# Substitutions in a minibinder against a DED domain-containing protein

The target is a DED domain-containing protein from Bacilli, and the sequence used may be only one domain of it.

Target sequence: MANLKRNMIELVTDVKEGELVTKKYLTPPFIPLTVVYTAIDLISEIEKENKASEKDLIDKLIDFVAKDLYKEQFSKDELINGLHAPDAIGVLQAQIMFIAQGQQSDETKKFLEKKN

The site is mostly helical. Target residues Ile40, Ile43, Ile46, Leu57, Leu61, Ile96 and Met97 offer nonpolar surface, alongside polar groups such as Asp41, Glu47 and Gln93. The binder has 68 residues and meets the site with two helices.

Starting design: SQEEIELLERLIRKLERIRRASARKMAEYAREHGGDTTGIRYRMYDLPYQASKAQASIFRAELAALKS

Structure prediction before any mutation:
């Protein structure tokens, strides 16, 4: 149980007096193989798109992360509004890479170290 | 089981096709844009490239274990 890998995402929930208020979410403690199959279908779909707008491609990533990976611990709107726009693509892509290779983000490692 | 072996082999073939197609599109994009790899379209092809490469490696290890 302690050896199951989890990943973390941090979403901005409010801005108060120039300070960011955030909430941190972890992937579920158990991720079934069906999530991996869904991710494979997603990357196949992204690879095949020649004319999809940037928005359409980003929406696909958002749908997977919110619904399939984090199991609706936050809504799609909370995800869209909680990511700093210049960083958003990289953050979403890192969540897909976690599924594909089990690589925890540096932020996840730091967060889990504090809890221990 | 033989069914698991056949499934993994099909998945690996699919992932390799995705990896190669993604690599080709990344190379085409870079050529058309003077070697620029910072564009969102390039990054969107890099995702299926890296993800398929990584997942195929994991499935190859599982396949080898099943055949041992």
């Amino acid at each position: 149980m302690a050896n199951l890998k989890r990943n973390m995402i941090e979403l901005v929930t409010d801005v108060k007096e120039g300070e960011l208020v955030t909430k941190k979410y972890l992937t579920p403690p158990f991720i079934p193989l069906t999530v991996v199959y869904t991710a494979i279908d997603l990357i196949s779909e992204i690879e095949k798109e020649n004319k999809a707008s940037e928005k359409d491609l980003i929406d696909k990533l958002i749908d997977f992360v919110a619904k399939d990976l984090y199991k609706e611990q936050f809504s799609k709107d909370e995800l869209i509004n909680g990511l700093h726009a210049p960083d958003a693509i990289g953050v979403l892509q890192a969540q897909i890479m976690f599924i594909a290779q089990g690589q925890q983000s540096d932020e996840t490692k730091k967060f889990l170290e504090k809890k221990n | 089981s033989q069914e698991e072996i056949e499934l993994l082999e099909r998945l690996i073939r699919k992932l390799e096709r995705i990896r190669r197609a993604s690599a080709r599109k990344m190379a085409e994009y870079a050529r058309e844009h003077g070697g620029d790899t910072t564009g969102i379209r390039y990054r969107m092809y890099d995702l299926p490239y890296q993800a398929s490469k990584a997942q195929a490696s994991i499935f190859r290890a599982e396949l080898a274990a099943l055949k041992s």

All structures and outcomes here are model predictions, untested by experiment. Each variant is built on, and compared with, the best design so far, called the working design.

## Pro48Ala

Pro48, in binder helix 2, rests against target Ile43, Ile46 and Glu47. The variant is predicted to bind better and becomes the working design. Alanine keeps only the Ile43 contact, but binder Ile40 and Met44 now reach target Ile58, and binder Lys25 packs against target Glu47. Restoring the backbone NH that proline lacks may let the helix settle more favorably.

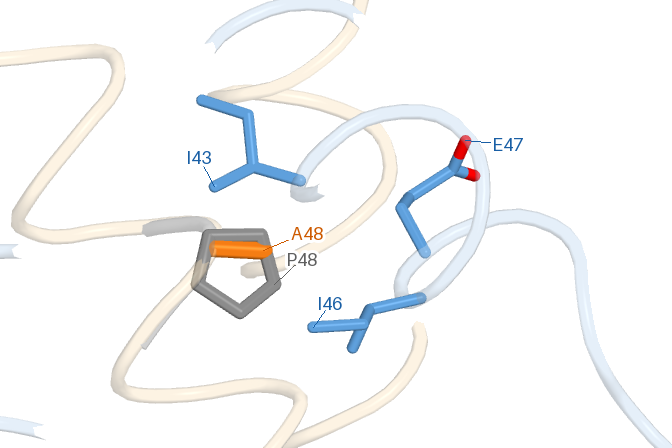
Pro48Ala beside target Ile43, Ile46 and Glu47, with the old side chain gray, the new one orange and target residues blue. Dashes in these pictures mark polar contacts in a single prediction; some don't hold up in repeat predictions, and the text doesn't count them.

## Leu47Tyr

Leu47 in helix 2 lies among target Leu61, Gln93, Ile96 and Met97. With tyrosine, the design scores far below the working design, and no reliable bound structure emerges. This largely nonpolar pocket may have no room or partner for the hydroxyl.

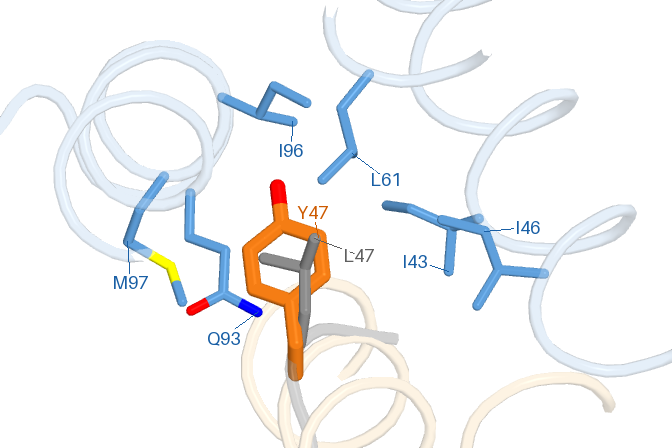
Leu47Tyr with target Ile43, Ile46, Leu61, Gln93, Ile96 and Met97.

## Ile40Met

The binder's Ile40, in helix 2, touches target Glu54 and Ile58. Predicted binding is worse. Methionine keeps both contacts and adds target Ile89, while binder Met44 loses target Ile58. A longer, more flexible chain may disturb its neighbor's packing.

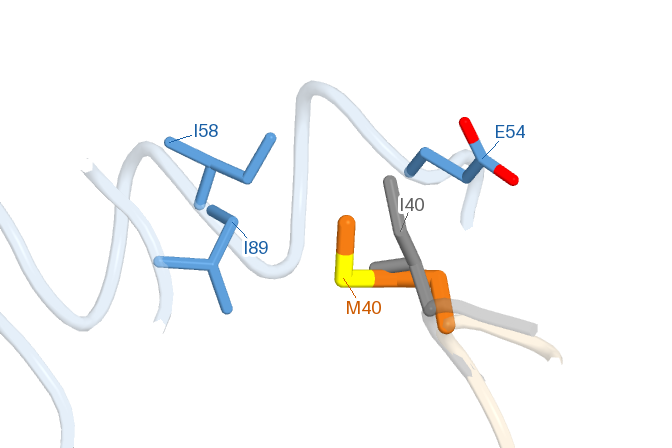
Ile40Met with target Glu54, Ile58 and Ile89.

## Lys25Phe

Lys25 in helix 1 packs on target Glu47 and hydrogen-bonds to that residue's backbone and to target Asn50. The variant is predicted to bind far worse. Phenylalanine still touches Glu47 but can form neither bond, and binder Tyr45 and Ala48 lose their contacts too. The lysine probably anchors this polar edge.

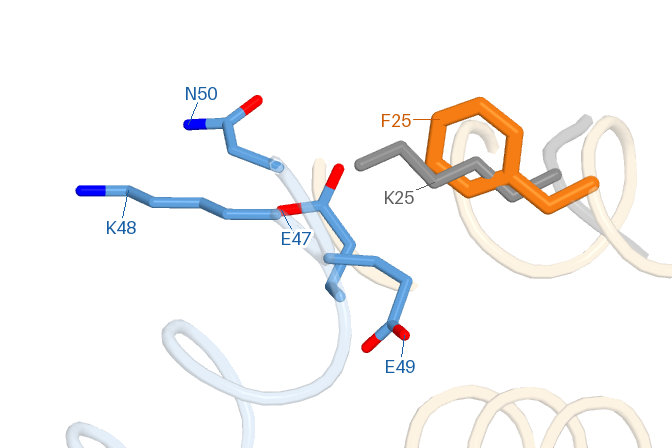
Lys25Phe with target Glu47, Lys48, Glu49 and Asn50.

## Lys14Glu/Ala48Leu

Lys14 in helix 1 lies against target Ile40 and forms a salt bridge with target Asp41, while Ala48 touches target Ile43. The pair scores below the working design. Glu14 gives up both contacts for a hydrogen bond to target Ser44. Leu48 adds target Ile46 and Glu47, but binder Lys25, Met44 and Tyr45 each lose packing. The missing salt bridge, crowding at position 48, or both could be responsible.

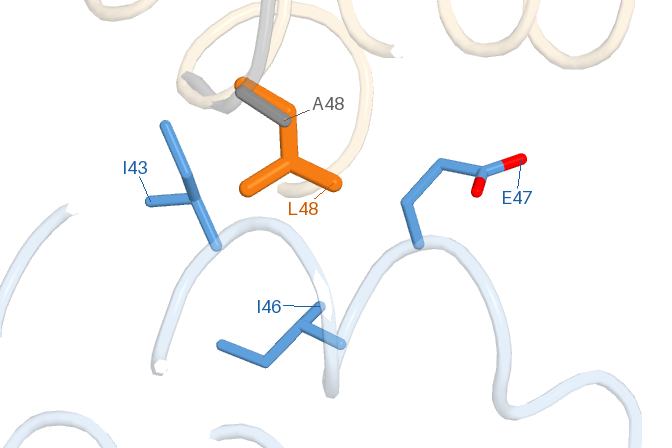
Ala48Leu with target Ile43, Ile46 and Glu47.

## Tyr45Phe/Leu47Asp

Tyr45 in helix 2 rests on target Glu47 and hydrogen-bonds to the backbone of target Glu49; Leu47 occupies the pocket by target Leu61 and Met97. Predicted binding is far worse, and the binder has no dependable placement. Burying a carboxylate in that pocket is likely costly, though loss of the tyrosine hydroxyl may also contribute.

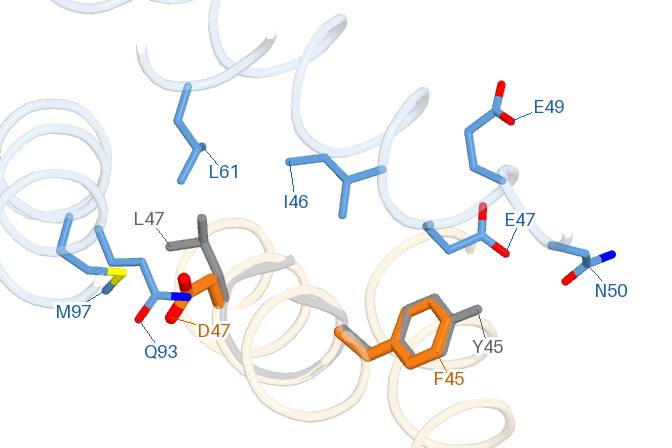
Tyr45Phe/Leu47Asp, laid onto the working design's pose, with target Ile46, Glu47, Glu49, Asn50, Leu61, Gln93 and Met97.

## Tyr45Asn

Here Tyr45, with its contacts to target Glu47 and Glu49, changes alone. The variant scores below the working design. Asparagine only grazes Glu47 and makes no bond to Glu49, and binder Ile40 and Ala48 lose packing. It seems too short to do the work of the ring and its hydroxyl.

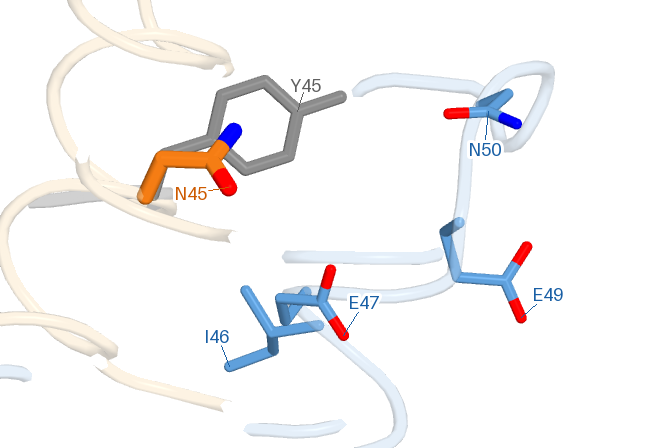
Tyr45Asn with target Ile46, Glu47, Glu49 and Asn50.

## Ile40Val/Ala48Arg

Binder Ile40 contacts target Glu54 and Ile58, and Ala48 faces target Ile43. The pair is predicted to bind far worse, with no trustworthy pose. Forcing a long, charged arginine into alanine's space is a plausible cause, although this variant cannot separate the two substitutions.

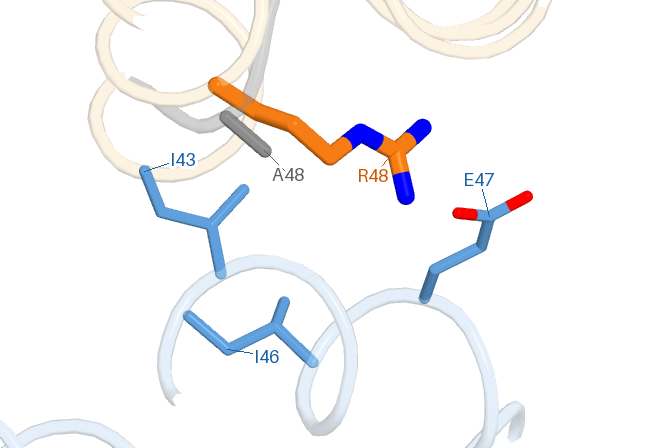
Ala48Arg with target Ile43, Ile46 and Glu47.

## Met44Ala

Met44 in helix 2 spans target Leu57, Ile58 and Leu61. Alanine scores far below it. Only the Leu57 contact survives, and binder Ile40 shifts from target Ile58 to Ile89. Shortening the side chain probably leaves a hydrophobic hollow unfilled.

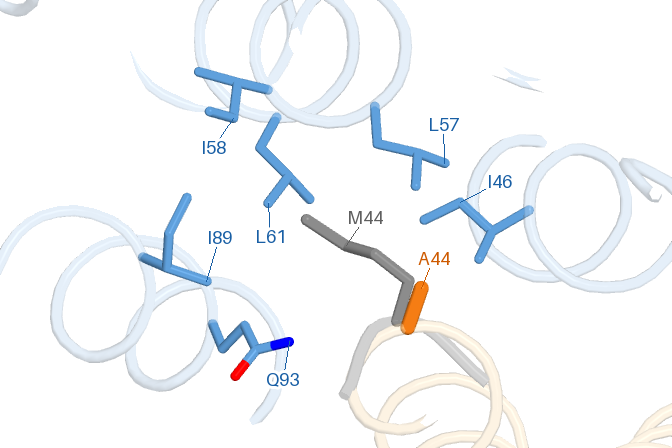
Met44Ala with target Ile46, Leu57, Ile58, Leu61, Ile89 and Gln93.

## Ala48Ser

Ala48 presents its methyl group to target Ile43. The serine variant is predicted to bind worse, even though it keeps that packing and adds a hydrogen bond to the Ile43 backbone. The bond may not repay the cost of stripping water from the hydroxyl, and serine also favors helices less.

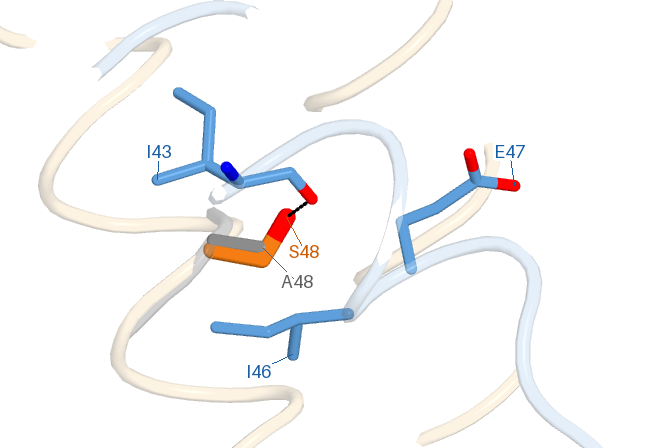
Ala48Ser with target Ile43, Ile46 and Glu47.

## Leu11Phe/Phe59Tyr

Leu11 in helix 1 touches target Tyr37, and Phe59 in helix 2 touches target Ile40. Together the substitutions score below the working design. Phe11 retains Tyr37, but Tyr59 merely brushes target Val36, Tyr37 and Ile40, and binder Gln55 loses Val36. Looser packing here may explain the drop, but neither change is tested alone.

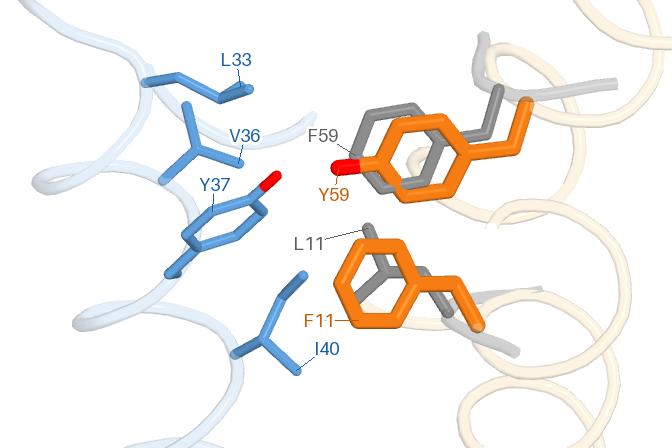
Leu11Phe/Phe59Tyr with target Leu33, Val36, Tyr37 and Ile40.

## Ala51Thr/Phe59Met

Ala51 in helix 2 sits against target Ile43, and Phe59 against target Ile40. Predicted binding is worse. Thr51 additionally reaches target Ile96 and Ala100, whereas Met59 hardly meets Ile40. The cost could come from the missing ring or from a polar, β-branched residue in a nonpolar patch.

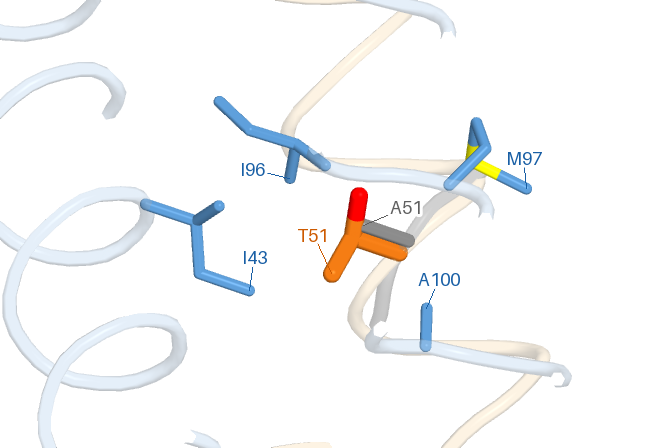
Ala51Thr with target Ile43, Ile96, Met97 and Ala100.

## Gln50Arg/Gln55Leu

These helix 2 glutamines contact target Met97 and Val36, respectively. The variant scores above the working design and replaces it. Arg50 stays on Met97 without forming a salt bridge, while Leu55 moves onto target Ile40 and Ala100. Leucine plausibly suits that nonpolar surface better than an amide, but the gain belongs to the pair.

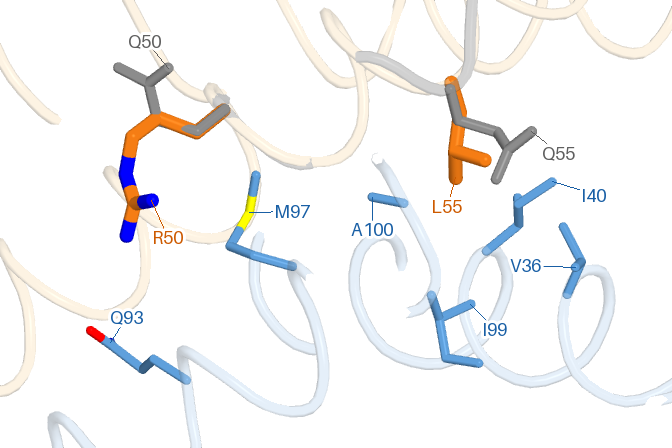
Gln50Arg/Gln55Leu with target Val36, Ile40, Gln93, Met97, Ile99 and Ala100.

## Ala21Ser

Ala21 in helix 1 touches target Glu47. Serine scores about level with it and is not kept. It adds a hydrogen bond to Glu47, while binder Leu11 loses target Tyr37. The new bond may do little more than replace bonds to water.

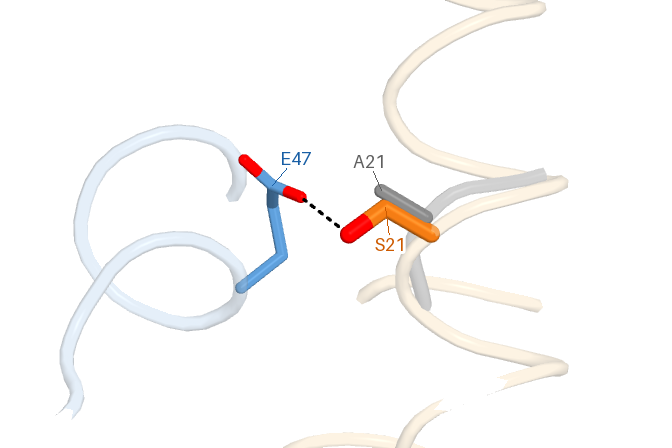
Ala21Ser with target Glu47.

## Ser57Asp

Ser57 in helix 2 has no lasting contact with the target. Predicted binding is essentially unchanged, so the working design stands. Aspartate also stays clear of the target, which probably explains why its charge matters so little.

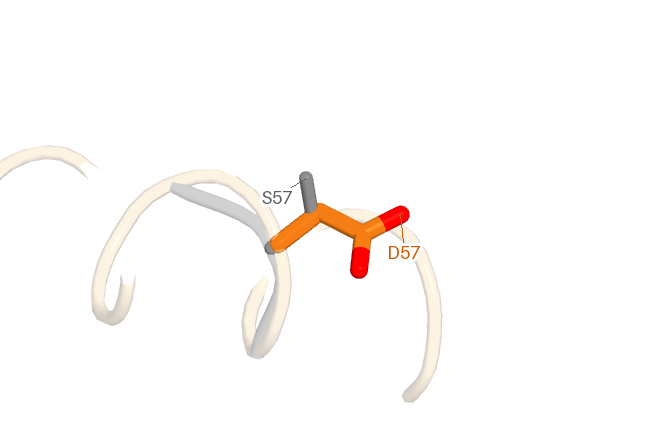
Ser57Asp, with no target residue close enough to draw.

## Ile40Val

Binder Ile40, still against target Glu54 and Ile58, now changes alone. The variant scores about the same and is not carried forward. Valine keeps both contacts and adds target Ile89, so a compact branched residue seems sufficient. This points toward arginine as the problem in Ile40Val/Ala48Arg, although the working design has since changed.

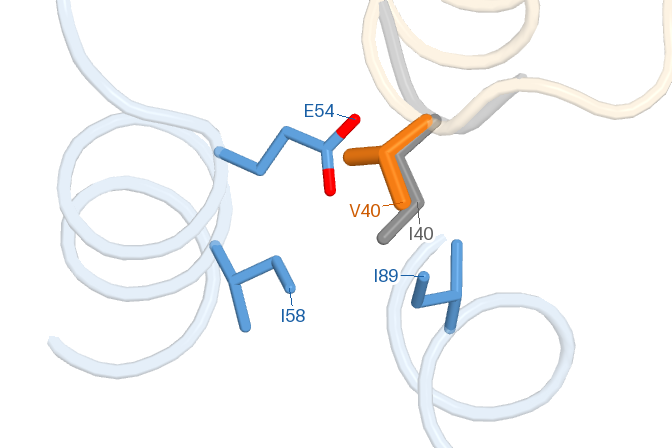
Ile40Val with target Glu54, Ile58 and Ile89.

## Leu47Phe/Ala51Leu

Leu47 now contacts target Gln93, Ile96 and Met97, and Ala51 contacts target Ile43. The pair is predicted to bind better and becomes the working design. Phe47 keeps leucine's partners and extends to target Ile43, Ile46 and Leu61, while Leu51 bridges Ile43 and Met97. Fuller hydrophobic packing is the likely reason, though neither substitution is isolated. The contrast with Leu47Tyr suggests that the pocket accepts a ring but not its hydroxyl, at least with Leu51 alongside.

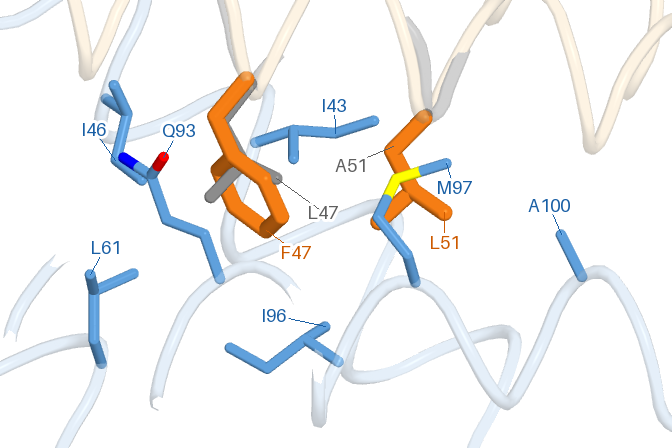
Leu47Phe/Ala51Leu with target Ile43, Ile46, Leu61, Gln93, Ile96, Met97 and Ala100.

## The final design

The best design overall carries Leu47Phe/Pro48Ala/Gln50Arg/Ala51Leu/Gln55Leu. It is predicted to bind far better than the starting design, with a confidently modelled interface.

Final design: SQEEIELLERLIRKLERIRRASARKMAEYAREHGGDTTGIRYRMYDFAYRLSKALASIFRAELAALKS

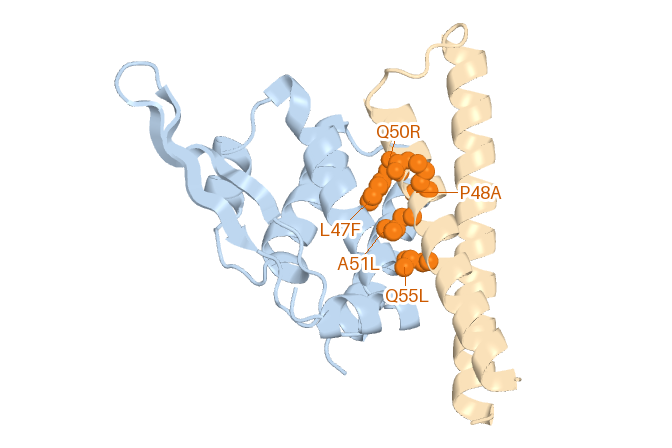
The final complex, with the target pale blue, the binder pale orange and side chains that differ from the start as orange spheres.

## What this target wants from a binder

The predictions favor a hydrophobic face on binder helix 2. Met44 supplies a long side chain against target Leu57, Ile58 and Leu61, and Phe47 with Leu51 covers the area around target Ile43 and Met97. Binder position 48 does best with small, nonpolar alanine, and position 40 with isoleucine or valine. Leu55, favored together with Arg50, extends the face toward target Val36 and Ala100.

Around this core, the predictions favor keeping binder Lys25 for its hydrogen bonds to target Glu47 and Asn50, and Tyr45 for its reach to Glu47. Less certainly, they support binder Phe59 and the salt bridge from binder Lys14 to target Asp41.

They argue against a hydroxyl or charge at binder position 47, bulk or polarity at 48, truncation at 44 or 45, and methionine at 40. An extra contact or hydrogen bond does not by itself improve predicted binding.